Side-chain replacements in a minibinder against a Vibrio DUF2782 protein

The target is a DUF2782 domain-containing protein from Vibrio.

Target sequence: MKLKIALSAALLVTSFASHAELKMSINEQINGVVVTVYKDGERVPNAQVTTNIRGQQVTETSDRGQAFFYKGNIPRVYRFEATTPQGESVQQSRFIGRDK

Starting binder sequence: NNPENLSIAELETDIAIYDMMMGILAVPLRVLEYMMDALKAKLKKDPNDKKAKAQLASLFEIAIVLSAIYLEIESDDEDDKEELAKKKANQ

Here is the predicted structure of the unmutated complex.
């Protein structure tokens, strides 16, 4: 049944995994996406965040644990990966609308 | 995946084809955006709507496939554009 595959993809889209120390919150805005990185509930500054949005560079999270990316011109599933200064990483994919 | 073996004319033809394919794929992706937004709004009003949940899950599976195809074409388009720029600079 394809529901198991869709549930696995949905878990990759959600930022709440019960066993993960490192978590990522993806907040979609009109023109962009804010990625917030958490470790044990605390925001993580200086994490390296990558995305497969065309033309976006690796972005380091701010003192408040956030990185911003502009949206692309095409609505599709985009991937984000955050790596802490200690080398821990988490990946999340999400369907993100186009820049309107 | 061998843009180095292509002439300028062949690269320009490939780029035009890739741009056309991306334009064709953009249509169903925009339809998916519209449909998924509508289902998300429906689930916000009624979180226990099992049909809407199943429909949204099915649309997301399709979105994964279309997005992967689009990304592959976009990557090939970028590779050809980079090689085209190199060949024109060396003329």

Every structure and outcome here is a computational prediction, and none has been confirmed by experiment.

1. Q: In the starting binder, Leu29 rests against target Arg76, while Asp37 makes no steady contact. Is p.Leu29Ala + p.Asp37Leu affinity-enhancing, affinity-reducing or neutral? A: Affinity-reducing, by prediction, so the start remains the working design. The variant cannot be placed confidently on the target, and neither replacement can be blamed alone.

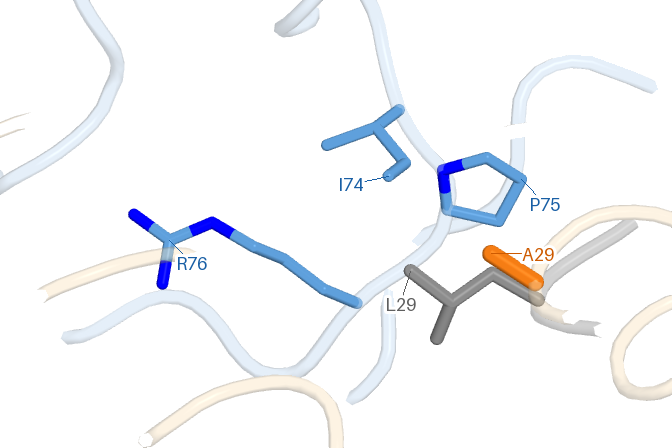
The p.Leu29Ala site near target Ile74, Pro75 and Arg76, with the old side chain gray, the new one orange and target residues blue. Here and below, any dashes link polar atoms that lie close in one sampled model; the discussion ignores those that don't recur across predictions.

2. Q: The same binder Leu29, lying against target Arg76, now changes alone. Is p.Leu29Tyr worse at binding than the working design? A: Yes, it is predicted to be worse and is dropped. Again no reliable pose emerges. The site may suit leucine's size and shape, but there are no contacts to confirm this.

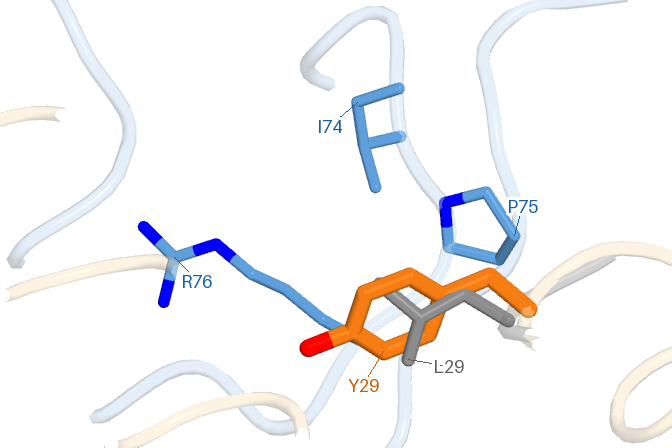
The p.Leu29Tyr variant laid onto the earlier pose, beside target Ile74, Pro75 and Arg76.

3. Q: Leu71, on the binder's second helix, also leans on target Arg76. What is the expected outcome of p.Leu71Asp? A: Probably much improved binding, and this becomes the working design. Asp71 forms a salt bridge with target Arg76 and a hydrogen bond with target Asn52. Binder Tyr70 now reaches that arginine as binder Leu29 leaves it, and binder Ser75 gains hydrogen bonds to target Arg54. A carboxylate likely suits this basic, polar patch better than a hydrocarbon does.

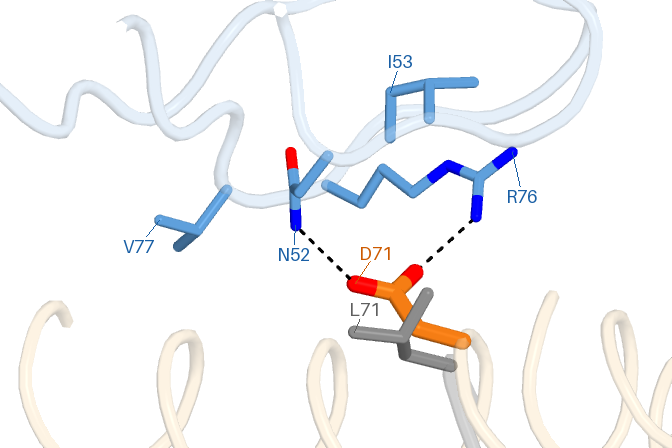
The p.Leu71Asp site with target Asn52, Ile53, Arg76 and Val77.

4. Q: Farther along that helix, Glu78 lies against target Arg54. Does p.Glu78Gln favour binding or disfavour it? A: It favours it in the model and is carried forward. Gln78 touches the same arginine, so the contacts do not explain the gain, though a negative charge seems unnecessary here.

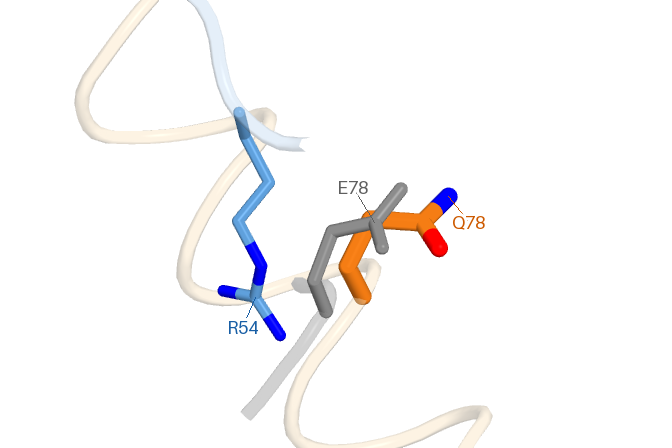
The p.Glu78Gln site beside target Arg54.

5. Q: Binder Ser75 hydrogen-bonds to target Arg54 through both backbone and side chain, while binder Asp77 has no steady partner. Does p.Ser75Asp + p.Asp77Ala enhance binding? A: No, it reduces predicted binding and is set aside. Asp75 makes a salt bridge with target Arg54, and Ala77 stays unengaged. The bridge may be a poor trade for serine's hydrogen bonds, but either replacement could be responsible.

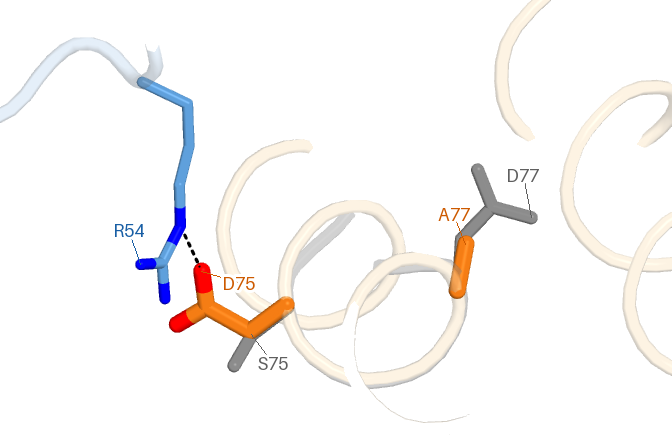
The p.Ser75Asp + p.Asp77Ala sites near target Arg54, with the old binder laid onto the new pose.

6. Q: In the working design, Asp79 forms a salt bridge with target Arg54. Is p.Asp79Glu affinity-enhancing, affinity-reducing or neutral? A: Affinity-reducing, as computed, so it is not kept. Glu79 only grazes the arginine, and binder Ser75 loses both hydrogen bonds to it. With the charge unchanged, the extra length probably disturbs the local geometry.

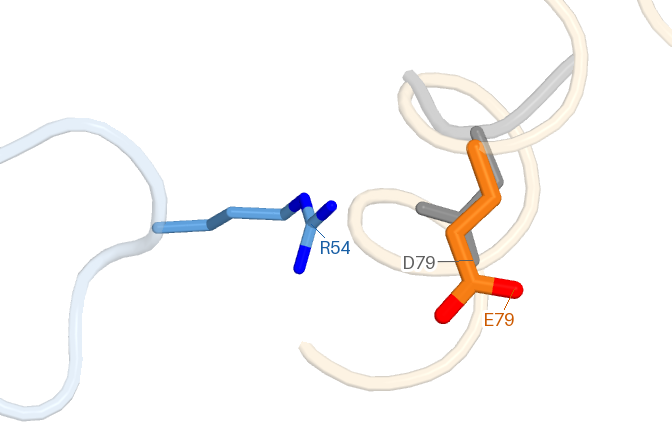
The p.Asp79Glu site beside target Arg54.

7. Q: Met36, on the binder's first helix, touches target Phe95, while binder Asp79 pairs with target Arg54. Is p.Met36Arg + p.Asp79Ile worse at binding than the working design? A: No, it is predicted to be better, and both replacements are kept. Arg36 still touches target Phe95, hydrogen-bonds to its backbone and forms a salt bridge with target Glu28. Binder Leu32 and Leu59 also close onto that phenylalanine. Ile79 has no steady contact, and binder Ser75 loses its backbone hydrogen bond to target Arg54. This round alone cannot apportion the credit.

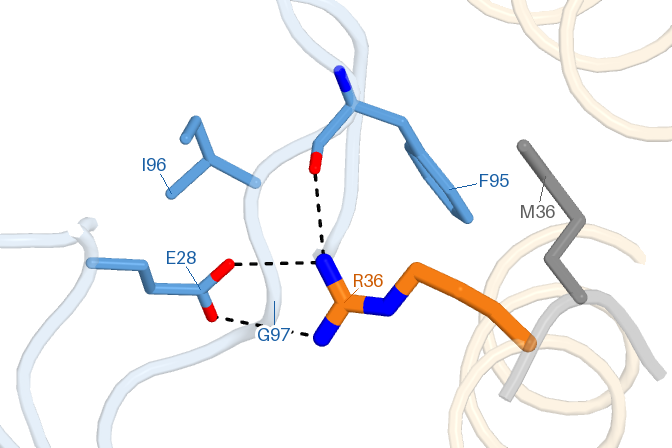
The p.Met36Arg site with target Glu28, Phe95, Ile96 and Gly97.

8. Q: Binder Leu59 touches target Phe95, while binder Ser67 nestles against target Arg76 and Val77, hydrogen-bonding to the valine's backbone. What is the expected outcome of p.Leu59Ile + p.Ser67Trp? A: Probably greatly diminished binding, and the working design stands. No dependable pose results. Tryptophan lacks serine's hydroxyl and may be too large for the space, although the branched isoleucine could also contribute.

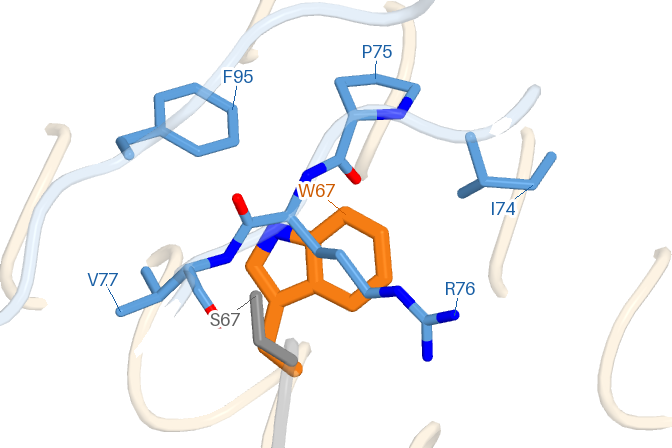
The p.Ser67Trp site, with the variant laid onto the earlier pose, near target Arg76, Val77 and Phe95.

9. Q: Binder Arg36 engages target Glu28 and Phe95. Does the reversion p.Arg36Met favour binding or disfavour it? A: It strongly disfavours predicted binding, so arginine stays. Met36 still touches target Phe95, but the salt bridge and backbone hydrogen bond vanish, as do the contacts from binder Leu32 and Leu59. This round isolates position 36, suggesting that arginine's polar links help seat the surrounding hydrophobic side chains.

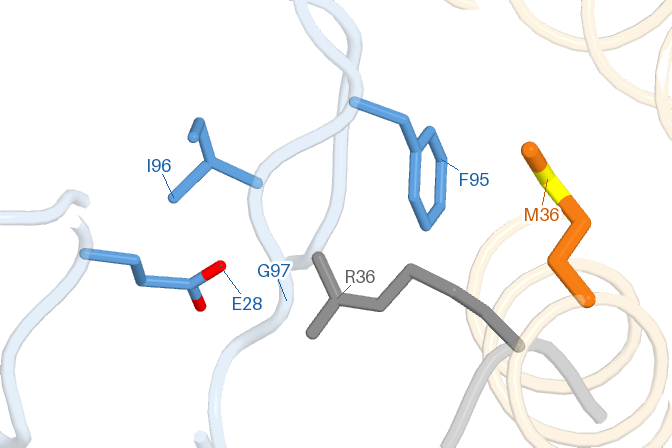
The p.Arg36Met site with target Glu28, Phe95, Ile96 and Gly97.

10. Q: Binder Glu33 lies against target Pro75, Phe95 and Gly97 and hydrogen-bonds to the backbone of target Arg98. Does p.Glu33Phe enhance binding? A: No, modelled binding falls, and glutamate stays. Phe33 keeps the packing and adds target Ile96 but loses the hydrogen bond, while binder Arg30 picks up target Asn73 and Ile74. The site seems to prefer a slender acidic side chain to extra aromatic surface.

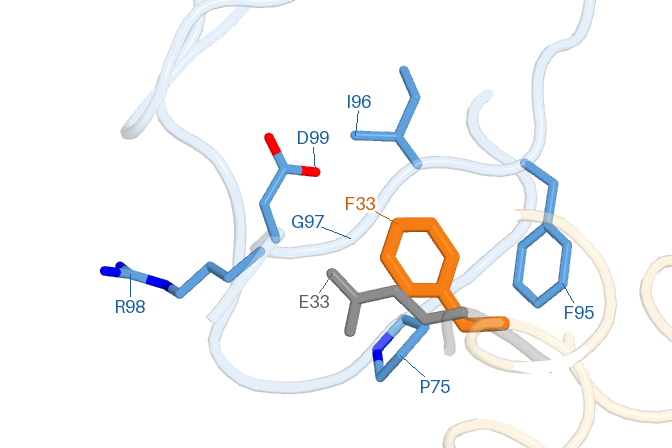
The p.Glu33Phe site with target Pro75 and Phe95 through Asp99.

11. Q: Leu32, on the binder's first helix, touches target Phe95. Is p.Leu32Phe affinity-enhancing, affinity-reducing or neutral? A: Affinity-reducing in the prediction, so it is discarded. Phe32 keeps the contact and binder Leu29 regains target Arg76, but binder Leu59 and Phe60 lose target Phe95 and Ser93, respectively. The larger ring may nudge the second helix away.

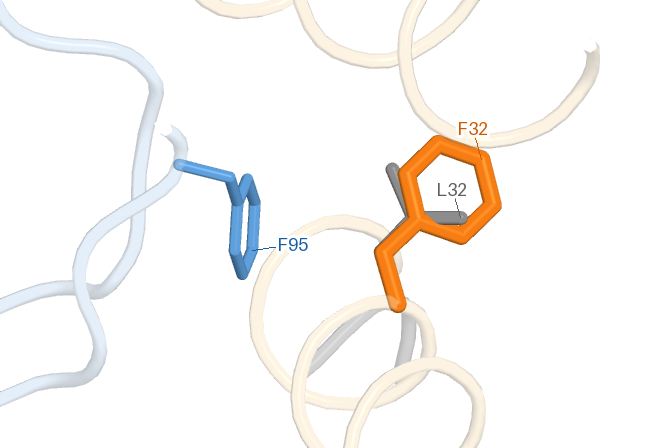
The p.Leu32Phe site beside target Phe95.

12. Q: Binder Ile64 sits against Val77 on a target strand. Is p.Ile64Phe worse at binding than the working design? A: No, it is predicted to be roughly equivalent, and isoleucine is retained. Phe64 also meets the valine, while binder Phe60 loses target Phe95. Extra bulk appears tolerated here without bringing any benefit.

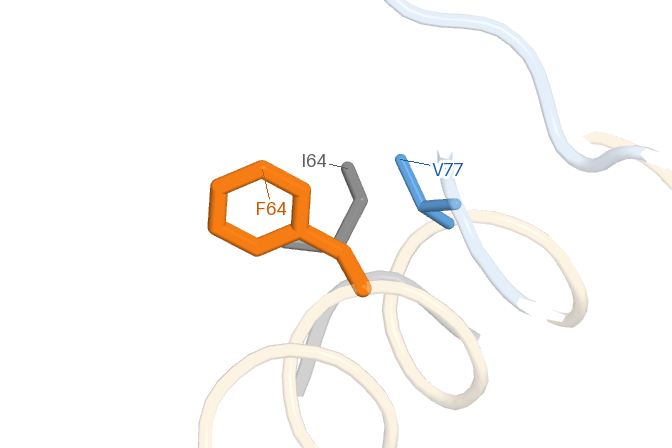
The p.Ile64Phe site beside target Val77.

13. Q: Binder Phe60 spans the target's strand residues Val77, Ser93, Arg94 and Phe95. What is the expected outcome of p.Phe60Leu? A: Probably diminished binding, so phenylalanine stays. Of those four, Leu60 reaches only Phe95. Binder Leu59 and Ile64 lose their packing and binder Asp71 its hydrogen bond, although binder Glu74 gains a salt bridge to target Arg54. Leucine is likely too small to cover these strands.

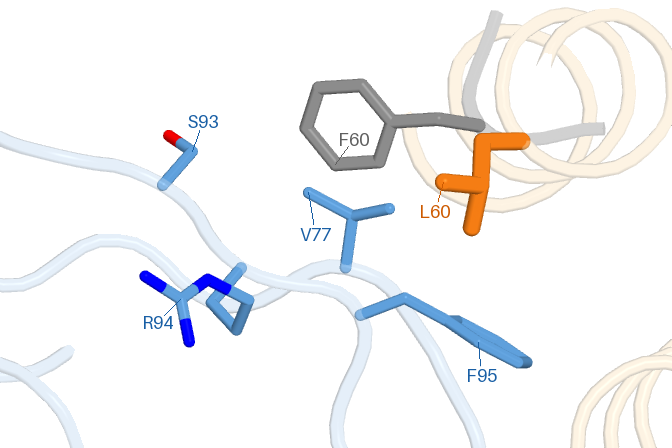
The p.Phe60Leu site with target Val77, Ser93, Arg94 and Phe95.

14. Q: Binder Glu33 still touches target Pro75, Phe95 and Gly97 and bonds to the backbone of target Arg98. Does p.Glu33Trp favour binding or disfavour it? A: It disfavours computed binding and is dropped. Trp33 keeps those contacts, hydrogen bond included, and adds target Ile96. However, binder Arg36 loses its hydrogen bond, and binder Asp37 nears the like-charged target Asp99. Since both aromatics fare worse, bulk or lost charge is a likelier shared cause than the bond to target Arg98.

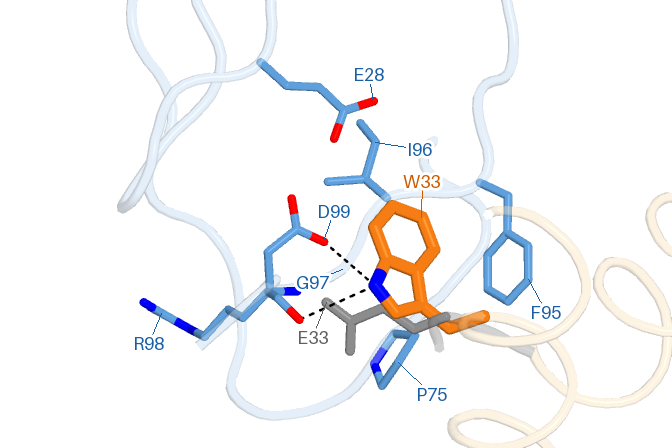
The p.Glu33Trp site with target Glu28, Pro75 and Phe95 through Asp99.

15. Q: Binder Gln78 rests on target Arg54. Does p.Gln78Leu enhance binding? A: No, predicted binding is essentially unaltered, and glutamine remains. Leu78 makes the same contact. With glutamate behind and leucine level, being uncharged may matter more here than having an amide.

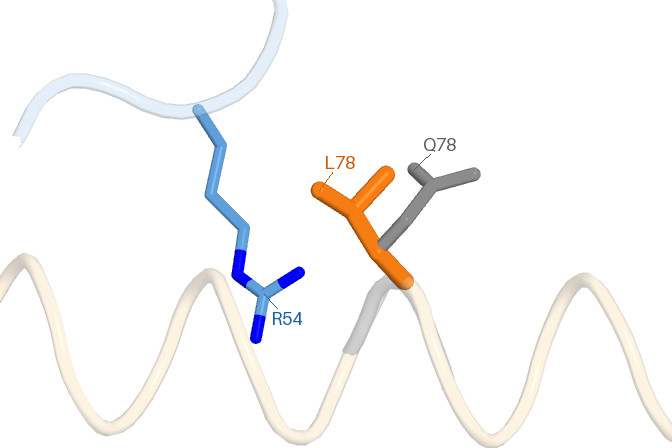
The p.Gln78Leu site near target Arg54, with the old binder laid onto the new pose.

16. Q: Binder Arg30 touches target Pro75 and Arg98, bringing two positive charges close. Is p.Arg30Lys affinity-enhancing, affinity-reducing or neutral? A: Affinity-reducing in the model, so arginine is kept. Lys30 holds the proline and forms a salt bridge with target Asp99. Binder Glu33 bonds to that aspartate's backbone but also approaches its negative charge. This repulsion, or the loss of arginine's broader packing, may outweigh the new bonds.

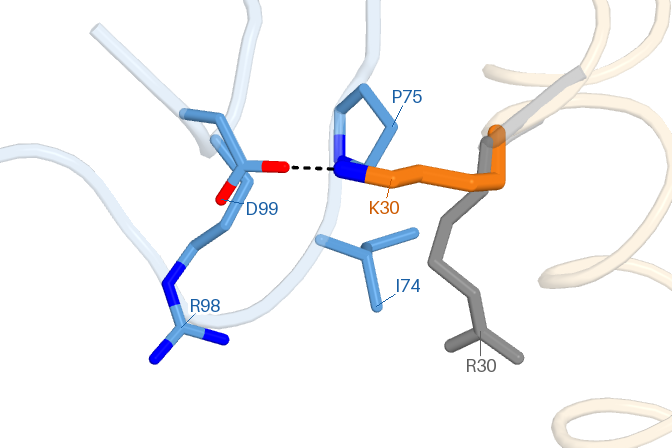
The p.Arg30Lys site with target Ile74, Pro75, Arg98 and Asp99.

17. Q: Binder Arg36 links target Glu28 and Phe95, while binder Ala57 has no steady contact. Is p.Arg36Met + p.Ala57Lys worse at binding than the working design? A: Yes, it is predicted to be far worse and is rejected. Met36 retains only packing against target Phe95, binder Leu32 and Leu59 disengage, and Lys57 finds no steady partner. As round 9 suggests, losing the arginine is probably explanation enough.

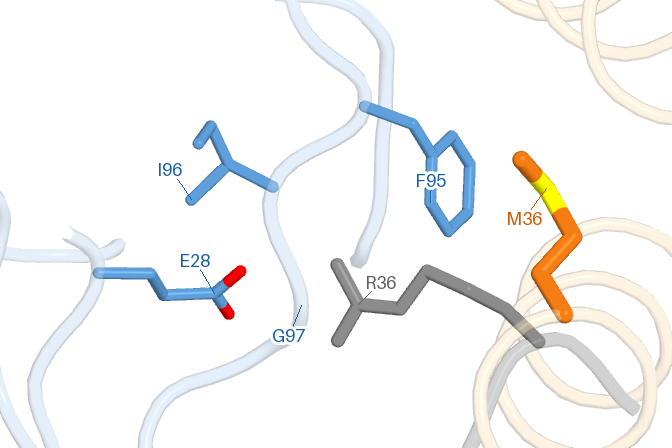
The p.Arg36Met site with target Glu28, Phe95, Ile96 and Gly97.

The best design overall is that of round 7, carrying p.Met36Arg + p.Leu71Asp + p.Glu78Gln + p.Asp79Ile. Its interface is confidently modelled, and its predicted binding is far better than the start's.

Final binder sequence: NNPENLSIAELETDIAIYDMMMGILAVPLRVLEYMRDALKAKLKKDPNDKKAKAQLASLFEIAIVLSAIYDEIESDDQIDKEELAKKKANQ

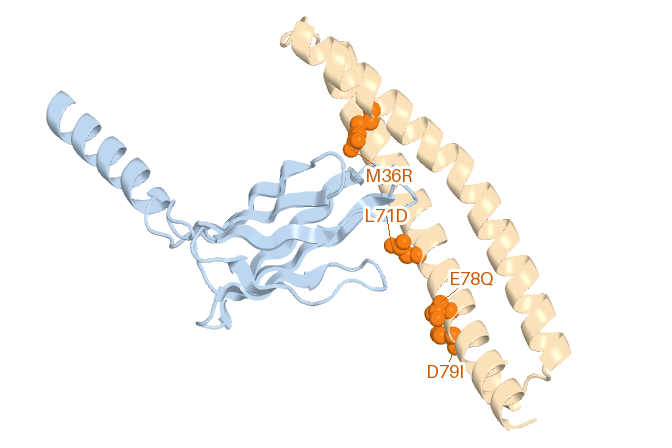
The final complex, with the target pale blue, the binder pale orange and side chains that differ from the start as orange spheres.

The predictions favour a hydrophobic centre flanked by complementary charges. The clearest preferences are arginine at binder position 36, reaching target Glu28 and the Phe95 backbone, and aspartate at 71, meeting target Arg76 and Asn52. Between them, target Phe95 and Val77 are well served by the binder's broad Phe60 ring, leucine at 32, and isoleucine or phenylalanine at 64. The binder also does better with Leu29, Arg30, Glu33 and an uncharged residue at 78.

The predictions argue against aromatics at binder positions 29, 32 and 33 and glutamate at 79. Less certainly, since those replacements came in pairs, they favour keeping the small, hydrogen-bonding serines at 67 and 75. An added contact or salt bridge does not by itself mean better predicted binding, especially when neighbouring contacts are lost.